Editing a nanobody against bacterial arsenate reductase

Target, arsenate reductase: MKKLLFLCTGNSCRSQMAEGYGKKYLSDLVEVYSAGTEKHGLNPFMLEIMKEDNIDMSGHYSKTLAELGDIDFDFVITLCGDAHENCPAYLKKAFIFHKGFKDPAKAKGSRKEVLNEFRKIRDLIKYFVKNDLRKIVEERL

Starting nanobody, numbered sequentially along the chain: QVQLQESGGGLVQAGGSLRLSCAASGNISKRYPMGWYRQAPGKEREFVAAILAKDSTVYADSVKGRFTISRDNAKNTVYLQMNSLKPEDTAVYYCASGPRYYWGQGTQVTVSS

Predicted structure:
Amino acid sequence: MKKLLFLCTGNSCRSQMAEGYGKKYLSDLVEVYSAGTEKHGLNPFMLEIMKEDNIDMSGHYSKTLAELGDIDFDFVITLCGDAHENCPAYLKKAFIFHKGFKDPAKAKGSRKEVLNEFRKIRDLIKYFVKNDLRKIVEERL
Amino acid sequence: QVQLQESGGGLVQAGGSLRLSCAASGNISKRYPMGWYRQAPGKEREFVAAILAKDSTVYADSVKGRFTISRDNAKNTVYLQMNSLKPEDTAVYYCASGPRYYWGQGTQVTVSS
């Protein structure tokens, strides 16, 4: 089965959300992974809003590419500009697709307002994974 | 402004227990999602456990079954009960919340064999 990686910087928010929806909507097509160029731990606000959409994040953890070991990825989806610009050369054998999303961790305001920004970015990532990315993967199987 | 203060660390024998506390102050009036993290010497900080607004919990696999996160909303305090401690649990433990993480000074946990 082909392997798909979601890549971001800290592997704490966007790539974790993408992995959650990828496991739900793409696991019939690919094995789904996420990693960062760094690791920042799972963000509690991200966990909160994923729970609201009934996505089971058990077994998820923040990790670097190095911690994933020697995996040959067929698809690499970069979710922020820094991850795209700093994508290691050994991953460039894969089909690389960039779809940037705003960093919800940069949101300002009350906790309600910050959580609402997390929900907005979650919903954009969900739509992308379920619809656009699924089509891209299907076309290249 | 949110301020977080960890306490309850110390030296303990392997197999022992400790209970960490995270007291939150500032404009925290509701159940916030809160997390515990730890950092061993020479390693990056890693996720340990989280408690969500409706008190559901998430645990790292390495601590599942041994650690329990809980909350007392009346005291704005989150707890980490650590049982069956192992030397590899030795670290500075931090609580955090917020989109960009508000961190305290941390509390040292040392588990001797």

All structures and binding effects here are computed predictions, not measurements.

1. The first template is the starting nanobody, whose Gly35, in CDR1, makes no steady target contact. Does Gly35→Asp give the target a stronger partner? Prediction: no, a far weaker one. No reliable pose emerges, perhaps because a charged side chain fits poorly where glycine had none.

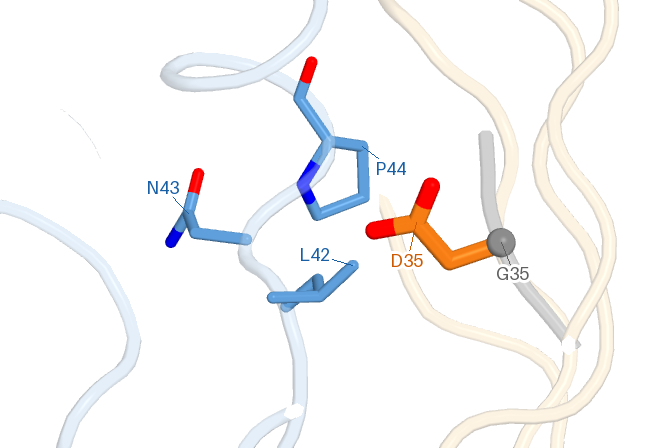
Gly35→Asp overlaid on the template's pose near target Leu42, Asn43 and Pro44, with the old residue gray, the new one orange and the target's residues blue. Only one of the repeated predictions is pictured each time, with dashes for its possible hydrogen bonds; only those that persist from model to model count as bonds in the text.

2. The binder's Pro99, in CDR3, also lacks a steady contact. Is Pro99→Asp likely to gain or lose affinity? Prediction: likely to lose a great deal. The binder cannot be placed with confidence, possibly because the loop depends on proline's rigidity or nonpolar surface.

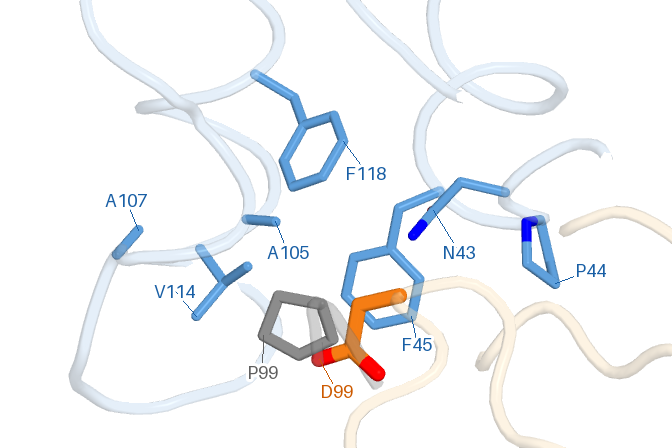
Pro99→Asp overlaid on the template's pose near target Asn43, Ala105, Val114 and Phe118.

3. Ser97, in the same loop, has no lasting hold on the target. Would Ser97→Gln outcompete the template? Prediction: no, it would plausibly lose by a wide margin. Its pose is uncertain, and there may be too little room for the longer side chain.

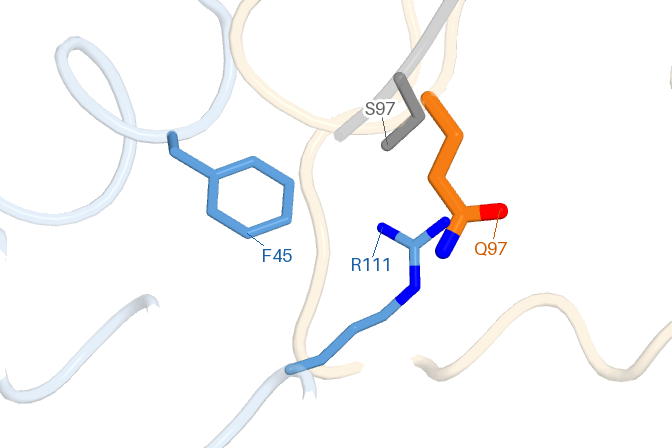
Ser97→Gln overlaid on the template's pose near target Phe45 and Arg111.

4. The binder's Tyr32, in CDR1, makes no consistent target contact. Briefly: Tyr32→Ser and binding? Prediction: improves it. The pose shifts, Ser32 grazes target Arg111, and the binder's Tyr101 gains a hydrogen bond to the backbone of target His40. Removing the bulky ring may let the binder settle better. This variant becomes the template.

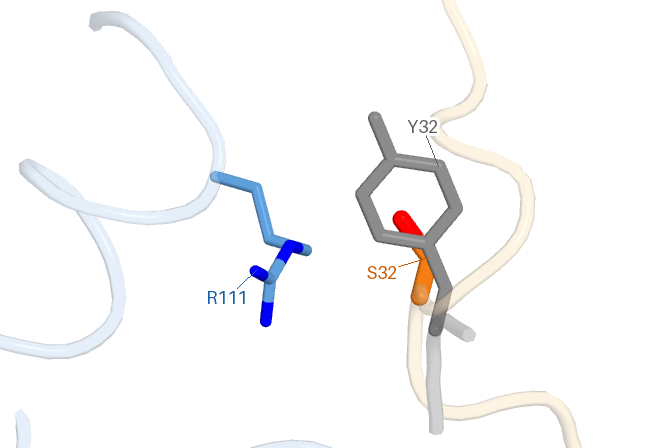
Tyr32→Ser beside target Arg111.

5. Tyr101, in CDR3, now hydrogen-bonds to the target's backbone at His40, Gly41 and Asn43, and rests against Asn43. How does Tyr101→Trp stack up against the template? Prediction: far behind it. No dependable pose is found, which suggests that the double ring is too large for this spot.

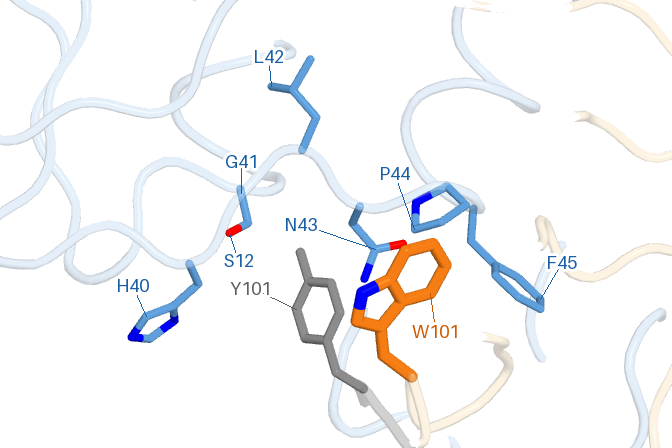
Tyr101→Trp overlaid on the template's pose near target His40 through Phe45.

6. Take the same Tyr101, with its hydrogen bonds and its packing against target Asn43. Does Tyr101→Phe make a stronger partner? Prediction: yes, a stronger one. Phe101 lies against target Asn43 and Pro44, while the binder's framework Glu44 gains a hydrogen bond to the backbone of target Lys39. Tyrosine's hydrogen bonds appear dispensable, perhaps because they do little to repay pulling its hydroxyl out of water. The template now carries Ser32 and Phe101.

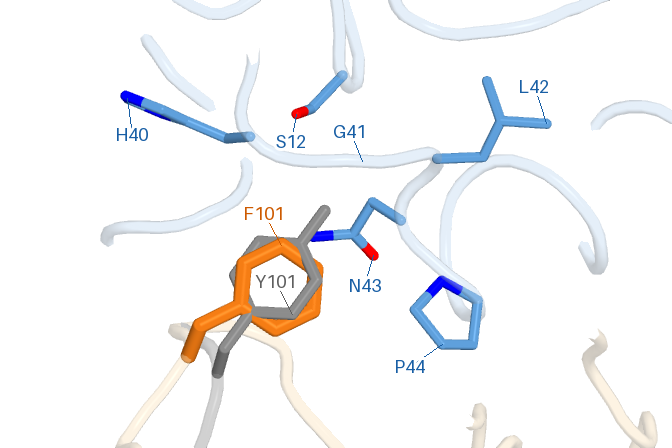
Tyr101→Phe beside target His40, Gly41, Leu42, Asn43 and Pro44.

7. The binder's Gly98, in CDR3, just brushes target Phe45. Should Gly98→Lys gain or lose affinity? Prediction: it is likely to lose heavily. The model finds no convincing pose. The loop may need glycine's small size or its unusual backbone freedom.

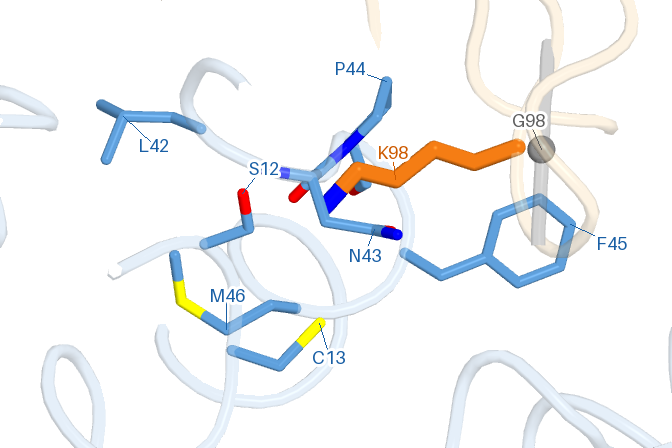
Gly98→Lys overlaid on the template's pose near target Ser12, Cys13 and Leu42 through Met46.

8. Pro33, in CDR1, sits against the target helix at Pro44, Phe45 and Glu48. Would Pro33→Trp outcompete the template? Prediction: no, it would plausibly lose badly. The binder has no reliable placement, probably because tryptophan crowds a surface that compact proline already fits.

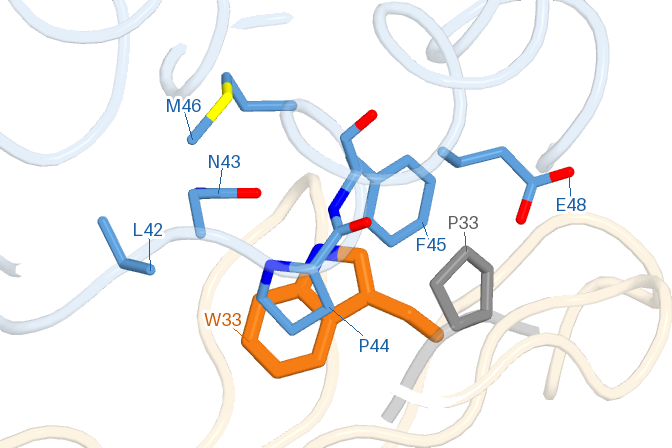
Pro33→Trp overlaid on the template's pose near target Pro44, Phe45 and Glu48.

9. Return to Gly98 and its light touch on target Phe45. What does Gly98→Pro do to binding? Prediction: impairs it severely. Pro98 packs against target Pro44 and Phe45, and its backbone, along with binder Ser32 and Ser97, hydrogen-bonds to target Arg111. But the binder's Pro99 loses its backbone hydrogen bond to target Asn43 and its packing on Ala105, and the bond from binder Glu44 to target Lys39 disappears. Replacing glycine seems to distort the loop, costing more than the new contacts supply.

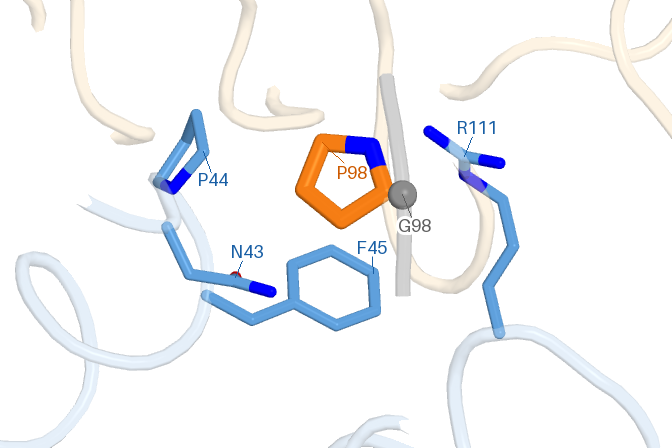
Gly98→Pro beside target Asn43, Pro44, Phe45 and Arg111.

10. The binder's Ser56, in CDR2, leans on target Lys51. How does Ser56→Tyr compare with the template? Prediction: roughly level. Tyr56 meets the same lysine and finds no other partner, so the extra bulk seems tolerated but unrewarded. The template keeps serine.

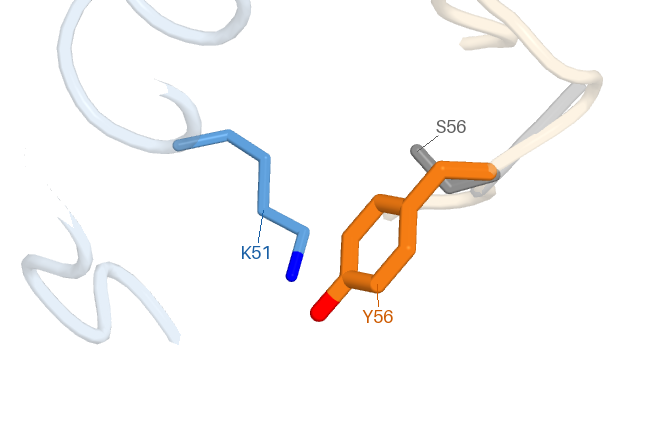
Ser56→Tyr beside target Lys51.

11. Gly98 still only skims target Phe45. Does Gly98→Asp give the target a stronger partner? Prediction: no, a much weaker one, with no trustworthy pose. Positive, negative and nonpolar replacements all fare badly, which points to space or backbone shape more than to charge.

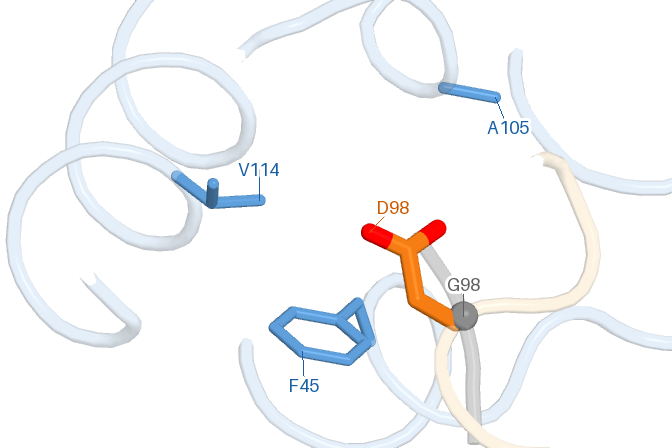
Gly98→Asp overlaid on the template's pose near target Phe45, Ala105 and Val114.

12. In this template, the binder's Ser97 lightly touches target Pro44 and Phe45. Is Ser97→Asn likely to gain or lose affinity? Prediction: likely to lose, though less sharply than with the other setbacks so far. Asn97 keeps no steady target contact. Even a modest increase in size may disturb the fit.

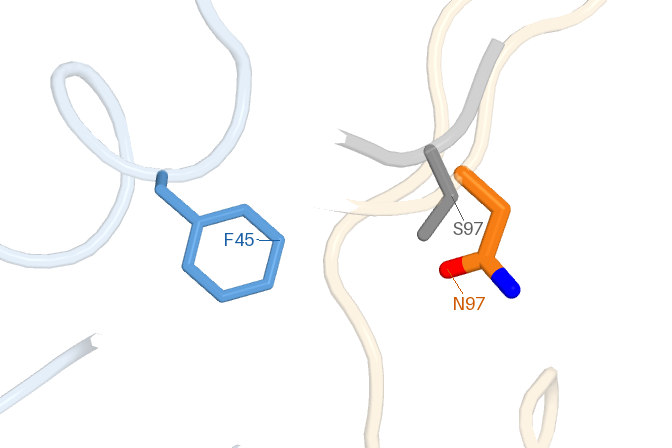
Ser97→Asn beside target Phe45.

13. The binder's Phe101 lies against target Asn43 and Pro44. Would Phe101→Leu outcompete the template? Prediction: yes, plausibly it would. Leu101 makes only glancing contacts along target His40 through Pro44, and binder Glu44 loses its hydrogen bond to target Lys39. These contacts do not explain the gain, though the order of leucine, phenylalanine, tyrosine and tryptophan suggests that a smaller nonpolar group fits better. The template now carries Ser32 and Leu101.

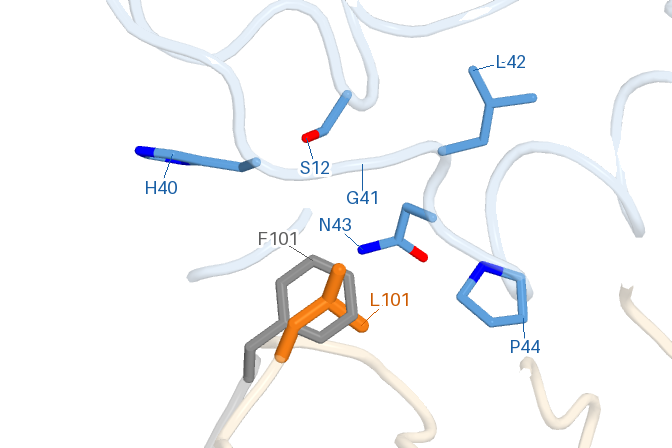
Phe101→Leu beside target His40, Gly41, Leu42, Asn43 and Pro44.

14. Pro99 now hydrogen-bonds through its backbone to target Asn43 and nestles against Ala105, Val114 and Phe118. What does Pro99→Asp do to binding in this setting? Prediction: impairs it greatly. As in step 2, no credible pose results. Aspartate probably loosens the loop and brings a charge to a nonpolar patch.

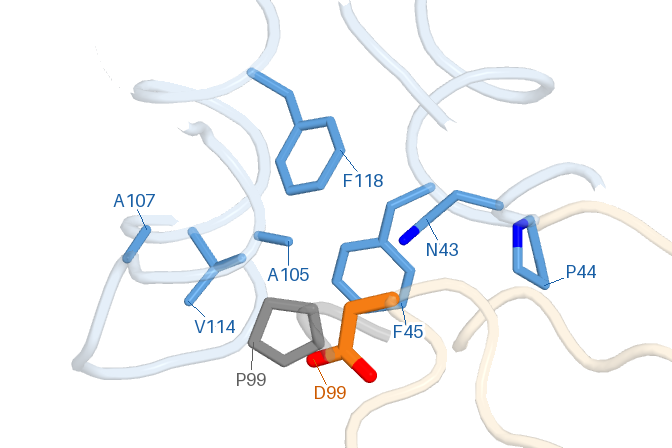
Pro99→Asp overlaid on the template's pose near target Asn43, Ala105, Val114 and Phe118.

15. The binder's Ser97 remains in faint contact with target Pro44 and Phe45. How does Ser97→Arg stack up against the template? Prediction: far behind it. Arg97 only grazes Phe45, although binder Ser56 picks up packing against target Lys51. Like glutamine and asparagine, arginine may simply be too large here.

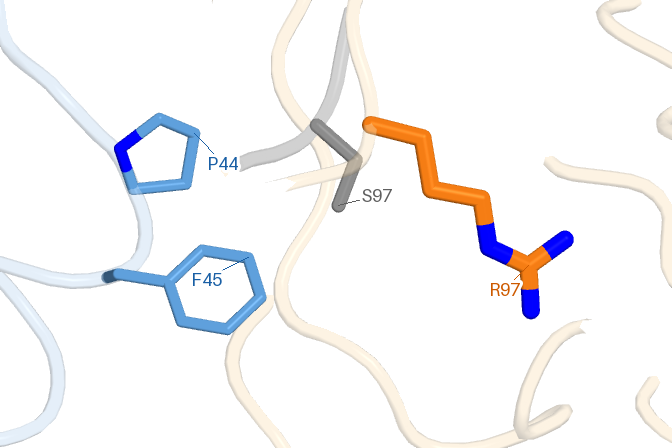
Ser97→Arg beside target Pro44 and Phe45.

The best design comes from step 13 and differs from the start by Tyr32→Ser and Tyr101→Leu. It is predicted to bind far better than the starting nanobody, with a confidently modelled interface.

Final sequence: QVQLQESGGGLVQAGGSLRLSCAASGNISKRSPMGWYRQAPGKEREFVAAILAKDSTVYADSVKGRFTISRDNAKNTVYLQMNSLKPEDTAVYYCASGPRLYWGQGTQVTVSS

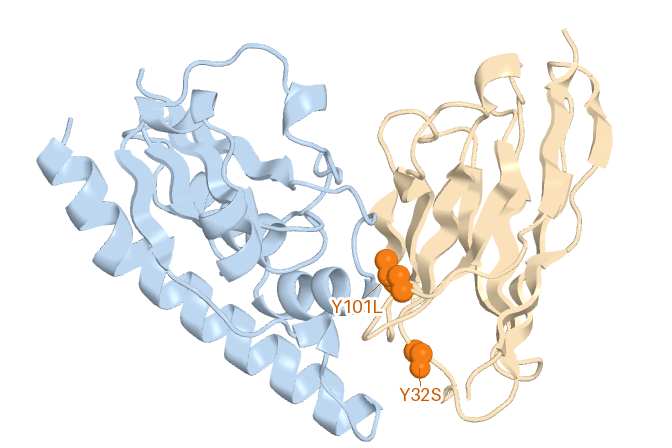
The final complex, with the target pale blue, the binder pale orange and the side chains that differ from the start as orange spheres.

What does this target want from a binder? The predictions favor compact, nonpolar contacts around its Pro44 and Phe45. Binder Pro33 covers those two residues and Glu48, while Pro99 bonds through its backbone to target Asn43 and fills the patch of Ala105, Val114 and Phe118.

Other modelled contacts, untested by edits, surround these prolines. The binder's hydrophobic Phe47, Leu52 and Val58 gather on target Leu47, with Phe47 also reaching Leu42, and Leu52 reaching Glu48 and Lys51. Binder Tyr37 rests on target Gly41, and binder Glu44 on target Lys39. Hydrogen bonds run from binder Tyr37 to the target's Leu42 backbone, from Ser29 to target Arg111, and from the Ala53 backbone to target Glu48.

Among the residues tried, the predictions favor serine at binder positions 32 and 97, glycine at 35 and 98, proline at 33 and 99, and leucine at 101, while 56 accepts serine or tyrosine. They argue against tryptophan at 33 or 101, aspartate at 35, and added bulk or charge at 97 through 99.